Client: This patch on the target, barrier-to-autointegration factor 1 from Bdelloidea, is awkward chemistry. Greasy and aromatic side chains sit beside glycine-rich loops, with acidic groups close by. How does a nanobody bury the grease without leaving charges unanswered? Here are the two chains, each numbered sequentially.
Target: MSSSTTQKFREFMAEPIGDKSIRDVPGIGDVLGTKLSEAGYERAYTLFGKYLLCDKDVEQFQDWIQTQCGANSHQAKSAAQAFADWAEAFI
Starting nanobody: QVKLEESGGGLVQAGRSLRLSCAASEHLSSFIIMGWFRQAPGKERESVAVIAIEDGHASYADSVKGRFTISRDNAKKTLYLQMNSLKPEDTAVYYCAAIRRDTRNLRSWGQGTQVTVSS

The predicted pose of the binder on its target:
Amino acid sequence: MSSSTTQKFREFMAEPIGDKSIRDVPGIGDVLGTKLSEAGYERAYTLFGKYLLCDKDVEQFQDWIQTQCGANSHQAKSAAQAFADWAEAFI
Amino acid sequence: QVKLEESGGGLVQAGRSLRLSCAASEHLSSFIIMGWFRQAPGKERESVAVIAIEDGHASYADSVKGRFTISRDNAKKTLYLQMNSLKPEDTAVYYCAAIRRDTRNLRSWGQGTQVTVSS
Repeated sequence: MSSSTTQKFREFMAEPIGDKSIRDVPGIGDVLGTKLSEAGYERAYTLFGKYLLCDKDVEQFQDWIQTQCGANSHQAKSAAQAFADWAEAFI
Repeated sequence: QVKLEESGGGLVQAGRSLRLSCAASEHLSSFIIMGWFRQAPGKERESVAVIAIEDGHASYADSVKGRFTISRDNAKKTLYLQMNSLKPEDTAVYYCAAIRRDTRNLRSWGQGTQVTVSS
């Protein structure tokens, strides 16, 4: 993993989702965040809602995000894993 | 703890409509996400629809998209699920759930409400 992705993952996990930006989600930088924001996903919690609809099917969420904003497989896995770990650790 | 009470289920013929309600014990502004989930006999619980409370952004499972609408009434502290064009495969116990804004570990739901769709 890149060092920036690993630190971003740690920061994402350190506190409640709250009002975090979509760009705070691991794997989602400026380019992908802009595309997601244009599609109505400006906050991390909005994207988390979409993750919950996938019912722990991480691959379903990964496919969706790749289609939605053009994420590559590594970016999609990072976002999906952050939400999965958050849900398992804190729900 | 948040208390959520589901109501509005029943037996209905395919093609008809039902509206489910979920009464919350506190103001909905306390939550970041609310949603409807369902569990059919012998299956795992699945997500149906979720709504981000602050901005109203709703998302739906593919199997219900275009037929179901999630909404809320902040004054009544109530979440709704309008279910149109019901199919036998929509038969399940429906649960309301919420995630609080100030923690990420508090999810609550009630005992659920049974929806049975006959062909």

Consultant: Start from the contacts. In the binder, CDR1 I33 packs against target F48 and L52, CDR2 H57 lies over G40, Y41 and T46, and CDR3 R101 pairs with the acid D19. Framework S47 hydrogen-bonds to D55. Bear in mind that both the structures and the binding verdicts here are computed; nothing has been measured. The best design so far is the reference, and each mutant is judged against it.

Client: Take the end of CDR3 first. What does L106→A do?

Consultant: Predicted affinity is about the same, so the reference stays. L106 only grazes target F90, and A106 has no steady contact. Probably little is lost because little was there.

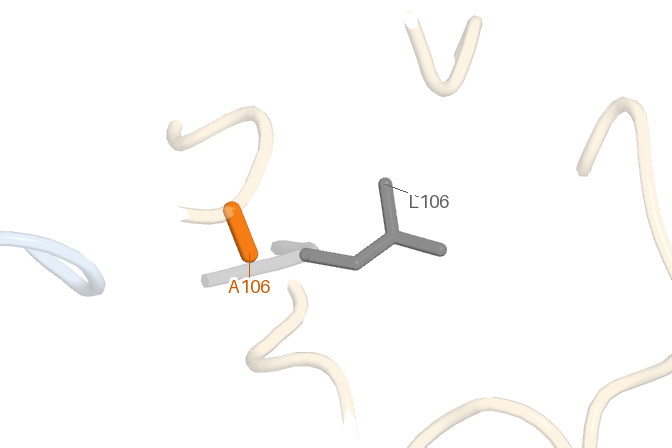
The L106→A swap, old side chain gray and new one orange, with no target residue near enough to be drawn in blue. These views use one predicted model apiece and draw its polar contacts as dashes; a bond that most other predictions lack is treated as absent in the text.

Client: And I33→S, in the middle of CDR1?

Consultant: This mutant is expected to be a weaker binder, and the reference stands. I33 packs on target F48 and L52; with S33 the model settles on no reliable pose. A small polar side chain likely can't replace that greasy contact.

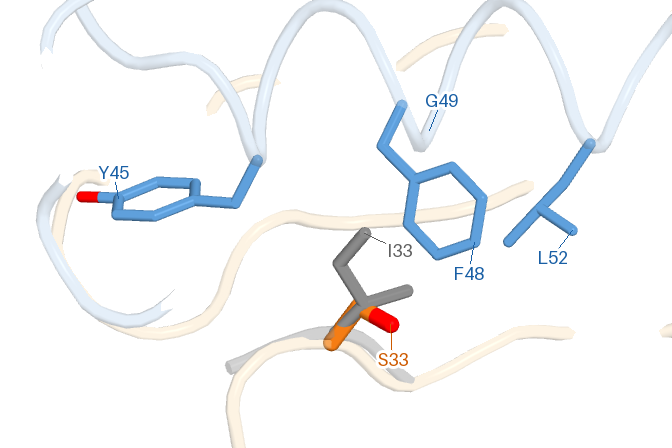
The I33→S swap laid onto the reference's pose, with target Y45, F48, G49 and L52.

Client: Now a pair facing target D19: E54→F in CDR2 + R101→L in CDR3.

Consultant: No real change in predicted affinity, and neither swap is kept. E54 sits near D19, acid against acid, while F54 packs on G40, Y41 and T46. R101 gives up its salt bridge with D19, and L101 packs on Y45 instead. The whole pose shifts and S47 loses its contacts with L52 and L53, so gains and losses may roughly cancel.

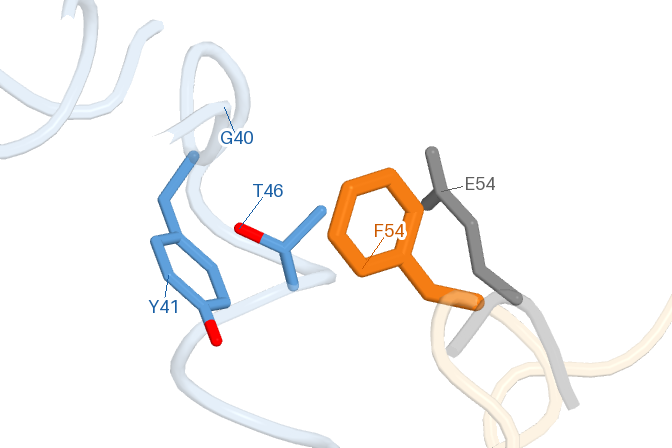
The E54→F swap, with the old binder laid onto the new pose, beside target G40, Y41 and T46.

Client: I33→Q + R104→I, the second in CDR3?

Consultant: Predicted affinity is lower, and the reference is unchanged. I33 loses its greasy role again, and R104 had packed on target E15 and P16. The model is not sure where either new side chain goes. Polar Q33 probably suits F48 and L52 poorly, but the pair can't be split.

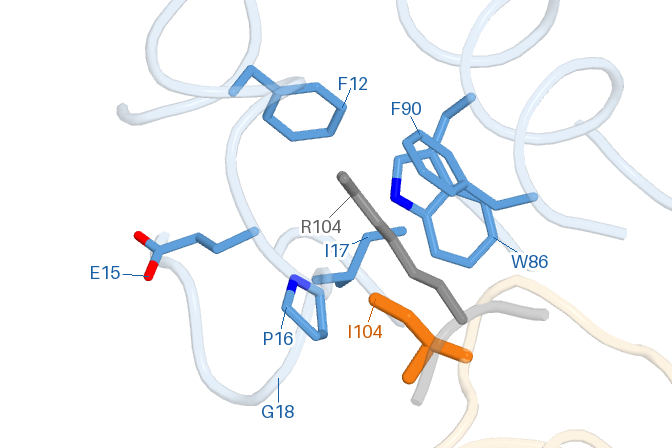
The R104→I swap laid onto the reference's pose, near target F12, E15, P16, I17, G18, W86 and F90.

Client: What about V50→A in CDR2 + R107→V at the end of CDR3?

Consultant: A weaker binder is expected, so neither is carried forward. V50 packs on target G49 and L53, and R107 on I91; the mutant has no dependable pose. Alanine's smaller side chain may fill less of the space by L53, though R107→V could share the blame.

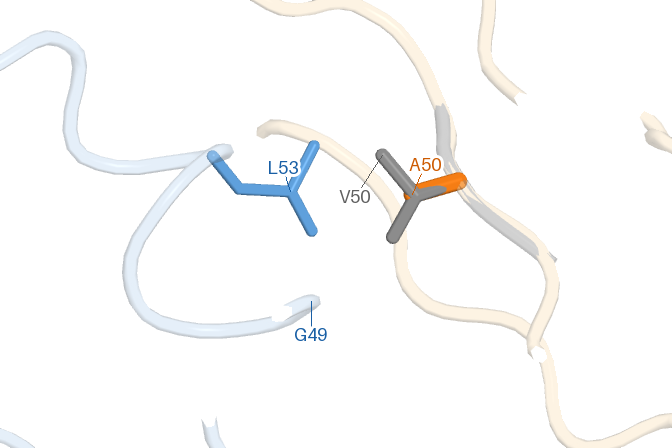
The V50→A swap laid onto the reference's pose, with target G49 and L53.

Client: I33→L + N105→H, one in CDR1 and one in CDR3?

Consultant: Predicted affinity is higher, and both swaps enter the reference. L33 still packs on target F48 and now reaches G49 rather than L52. N105 merely brushed F90, whereas the H105 side chain hydrogen-bonds to F90's backbone. Either change could be responsible.

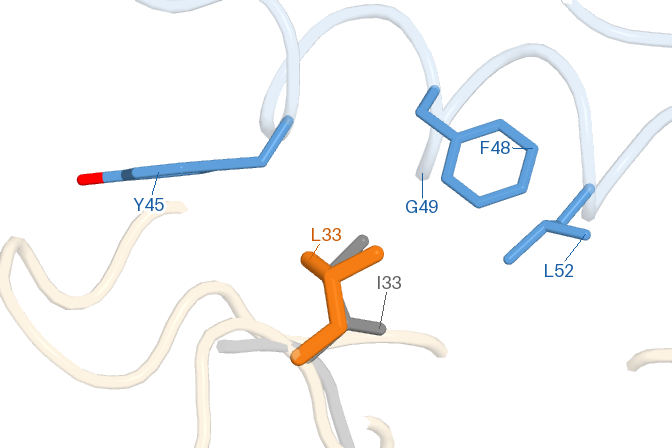
The I33→L swap, with target Y45, F48, G49 and L52.

Client: S59→L, alone, in CDR2?

Consultant: This mutant is expected to be a stronger binder and becomes the reference. S59 touches only target L53; L59 packs on G49, K50 and L53. A larger, greasy side chain probably covers more of this surface, and here a single swap earns the credit.

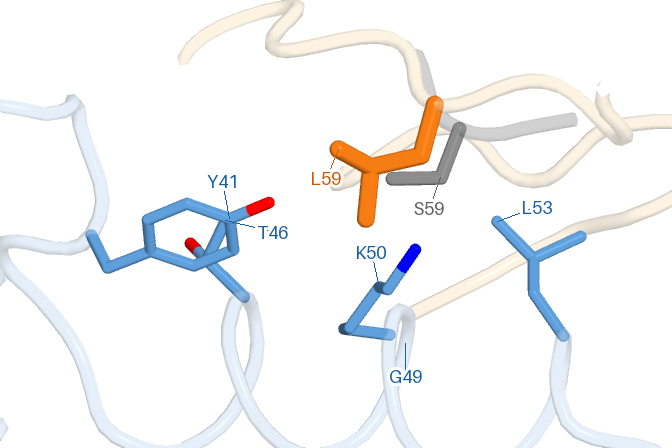
The S59→L swap, with target Y41, T46, G49, K50 and L53.

Client: I32→S in CDR1 + E54→R in CDR2?

Consultant: About level in predicted affinity, so the reference stays. I32 packs on target I17, G18 and Y45, but S32 keeps only Y45. R54 replaces a like-charge clash with a salt bridge to D19. The new charge pair may be offsetting the lost greasy contact.

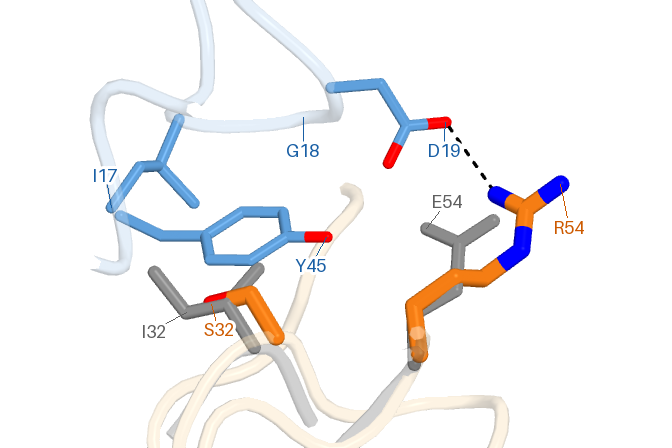
The I32→S and E54→R swaps, with target I17, G18, D19 and Y45.

Client: L106→A returns, now with R107→M.

Consultant: Together they give higher predicted affinity, and both are kept. A106 forms a backbone-to-backbone hydrogen bond with target F90, where L106 had no steady contact. R107 packed on F90; M107 packs on I91. Greasy methionine plausibly suits isoleucine, but the pair shares the credit, even though L106→A alone changed little in the starting design.

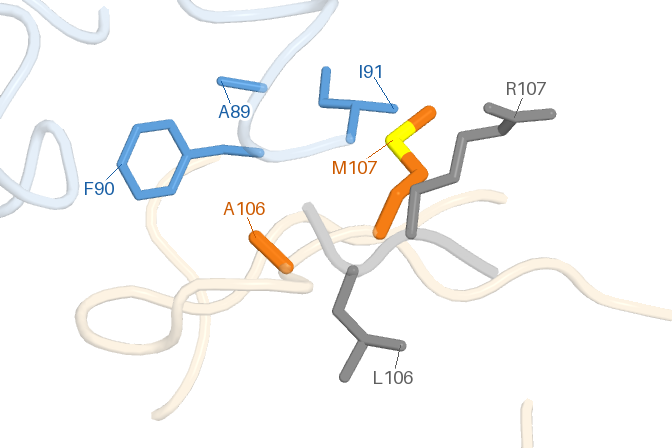
The L106→A and R107→M swaps, with target A89, F90 and I91.

Client: Three larger side chains next: A52→I in CDR2 + H105→F + M107→W in CDR3.

Consultant: Predicted affinity is much lower, and the reference holds. A52 packs on target Y45, H105 grazes F90 and M107 packs on I91. None of the replacements gets a trustworthy placement. Crowding is a likely cause, but the contacts don't say which swap is at fault.

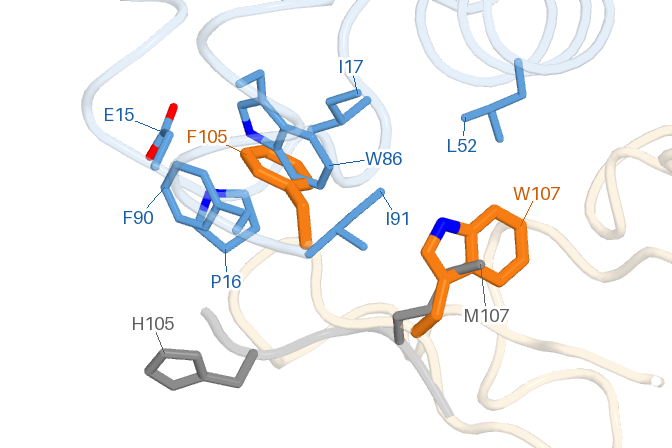
The H105→F and M107→W swaps laid onto the reference's pose, near target E15, P16, I17, L52, W86, F90 and I91.

Client: L33→I puts the starting residue back, by itself. How does it fare?

Consultant: It is expected to be a far weaker binder, so L33 remains. L33 packs on target F48 and G49; I33 makes only light contact with Y45, G49 and L52. Both side chains are greasy and equal in size, so shape is the likely difference.

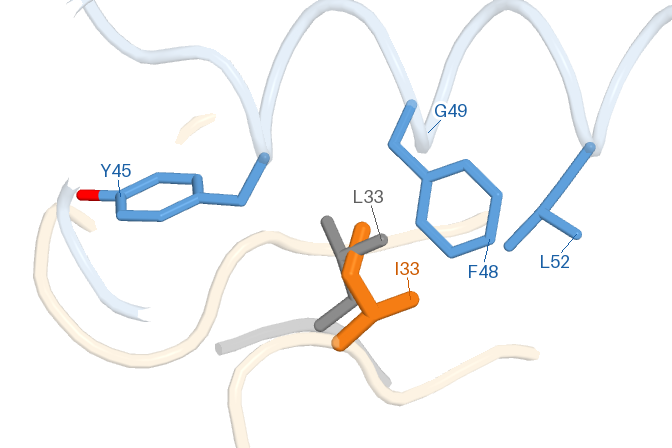
The L33→I swap, with target Y45, F48, G49 and L52.

Client: R101→P + T103→I, both in CDR3?

Consultant: Predicted affinity drops, and neither is adopted. R101's salt bridge with target D19 disappears, leaving P101 in faint contact with P16, I17, G18 and W86. T103 and I103 both have only slight contact. Losing the charge pair may matter, though the swaps come together.

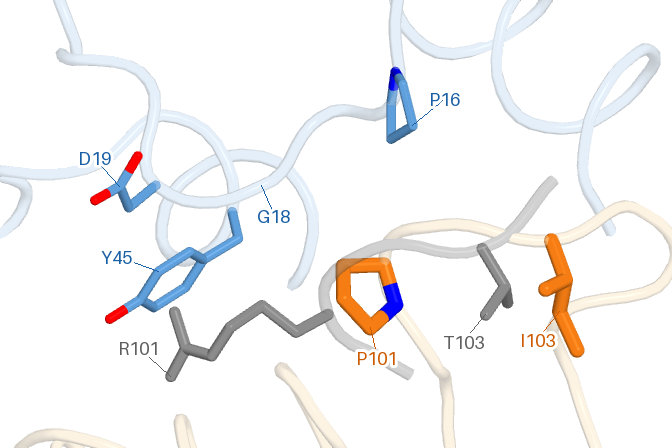
The R101→P and T103→I swaps, with target P16, G18, D19 and Y45.

Client: R100→Y + T103→R + H105→N, again all in CDR3?

Consultant: A stronger binder is predicted, and this mutant becomes the reference. The clearest change is at 105, where H105 only skims target F90 and N105 forms a backbone-to-backbone hydrogen bond with it. Residue 100 has no steady contact before or after, and 103 stays in light touch with P16 and F90. The contacts can't divide the credit.

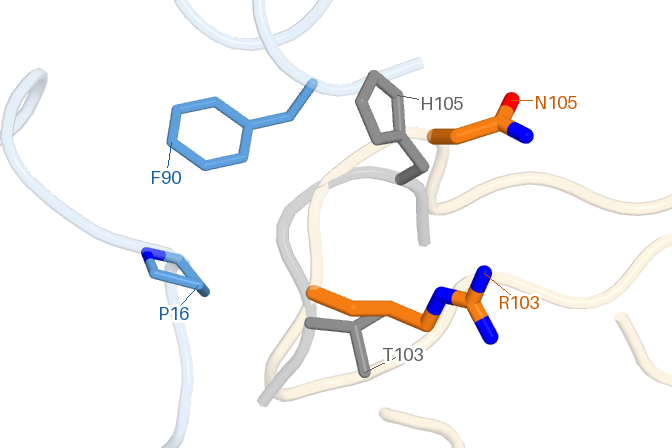
The T103→R and H105→N swaps, with target P16 and F90.

Client: V50→I + L59→K in CDR2, plus R103→M in CDR3?

Consultant: Much lower predicted affinity; the reference stays put. V50 packs on target L53, and L59 on Y41, G49, K50 and L53. The model can't place the replacements with confidence. K59 would put a positive charge near target K50, a plausible but unisolated problem.

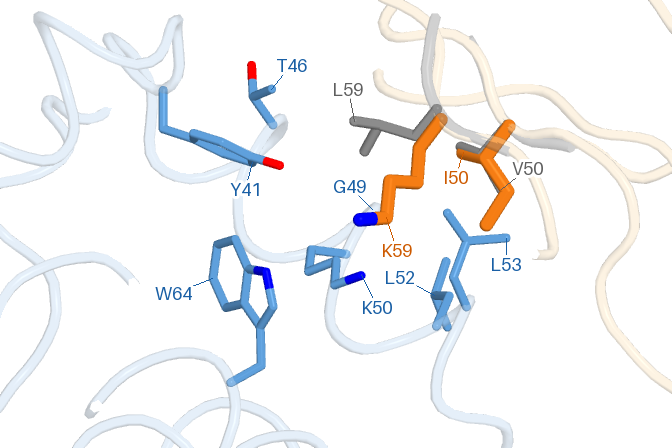
The V50→I and L59→K swaps laid onto the reference's pose, near target Y41, T46, G49, K50, L52, L53 and W64.

Client: H57→L in CDR2 + I99→Y in CDR3?

Consultant: The mutant is expected to bind more weakly, and is set aside. H57's side chain hydrogen-bonds to the backbone of target G40 and packs on G40 and T46; L57 keeps only T46. Y99 packs on F48, L52 and I91, where I99 had lighter contact. Leucine can't make a side-chain hydrogen bond, which may outweigh that gain.

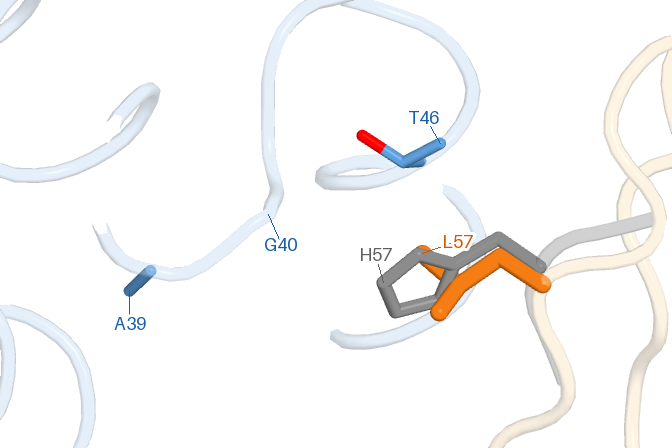
The H57→L swap, with target A39, G40 and T46.

Client: L33→I again, now with L59→V?

Consultant: Predicted affinity falls sharply, and both leucines stay. I33 does pack on target F48 and L52 this time. V59, though, keeps only L53 of the four residues L59 covers. The shorter side chain probably reaches less, but L33→I was already very costly alone.

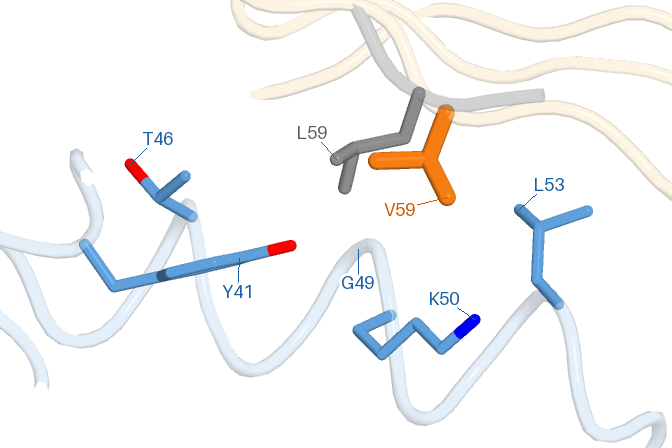
The L59→V swap, with target Y41, T46, G49, K50 and L53.

Client: E54→F + R103→M + R104→W?

Consultant: A far weaker binder is expected, and the reference remains. F54 packs on target Y45, a contact gained. Against that, R104's packing on F90 shrinks to a light touch with W104, and N105 loses its backbone hydrogen bond to F90. Bulky tryptophan may disturb this stretch, but three swaps are tangled together.

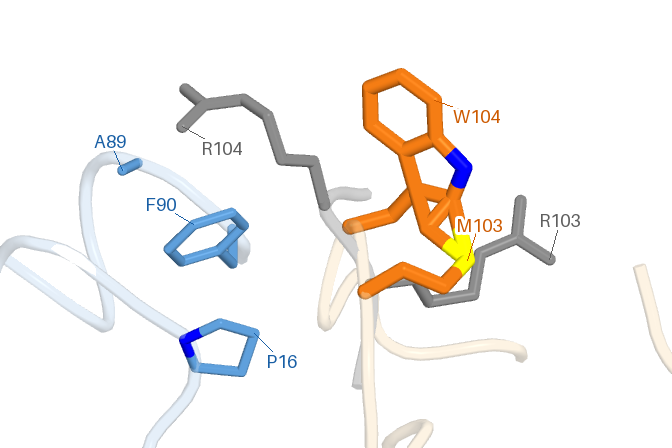
The R103→M and R104→W swaps, with target P16, A89 and F90.

Client: Last, D55→E in the binder's CDR2 + I99→L + A106→L in CDR3.

Consultant: Predicted affinity is lower, so the reference stands. E55 gains a hydrogen bond to target Y45, and L99 packs on F48 and W86. A106, however, loses its backbone hydrogen bond with F90 on becoming L106. The larger side chain may not fit there, though the trio can't be separated.

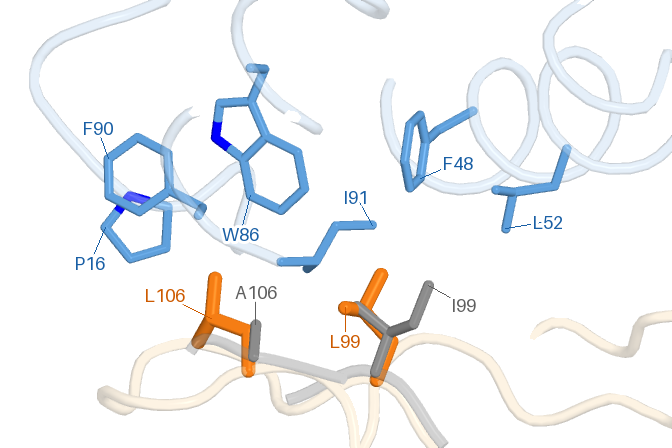
The I99→L and A106→L swaps, with target P16, F48, L52, W86, F90 and I91.

Client: So which design finishes on top?

Consultant: The mutant with R100→Y + T103→R + H105→N, built on the earlier gains. Relative to the start it carries I33→L, S59→L, R100→Y, T103→R, L106→A and R107→M, while 105 is back to its original N. It is predicted to bind far more strongly than the starting design.
Final nanobody: QVKLEESGGGLVQAGRSLRLSCAASEHLSSFILMGWFRQAPGKERESVAVIAIEDGHALYADSVKGRFTISRDNAKKTLYLQMNSLKPEDTAVYYCAAIYRDRRNAMSWGQGTQVTVSS

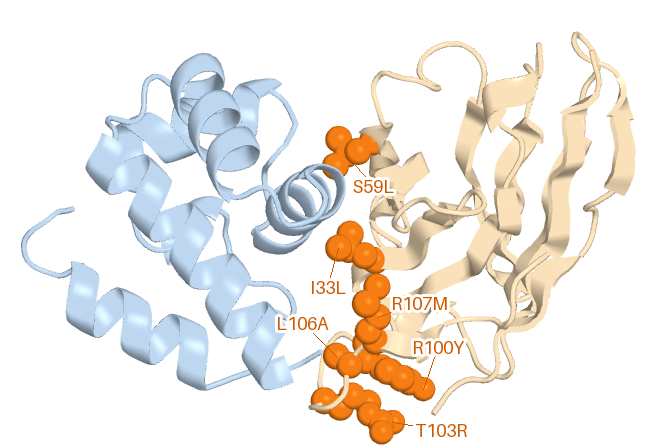
The whole final complex, target pale blue and binder pale orange, with the side chains that differ from the start as orange spheres.

Client: What does this target want from a binder?

Consultant: The predictions favor grease in the middle. Position 33 wants leucine against target F48 and G49: serine or glutamine there goes with weaker predicted binding, and isoleucine alone is much worse. Position 59 also wants leucine, over Y41, G49, K50 and L53; valine and lysine appear only in losing combinations. V50 and A52 are best left alone, since no mutant changing either improves.

Around that core, polar groups have specific partners. S47 holds D55, H57 reaches G40's backbone, and R101 pairs with D19. The R101 pairing looks helpful rather than essential, because R101→L + E54→F comes out level. Position 54 is similarly open: removing its like charge near D19 brings no clear gain.

At the end of CDR3, N105 and A106 meet the backbone of F90 while M107 packs on I91. That favors a small residue at 106 and a greasy, unbranched one at 107. Avoid bulk here, with the caution that tryptophan at 104 or 107 and leucine put back at 106 were all judged alongside other swaps.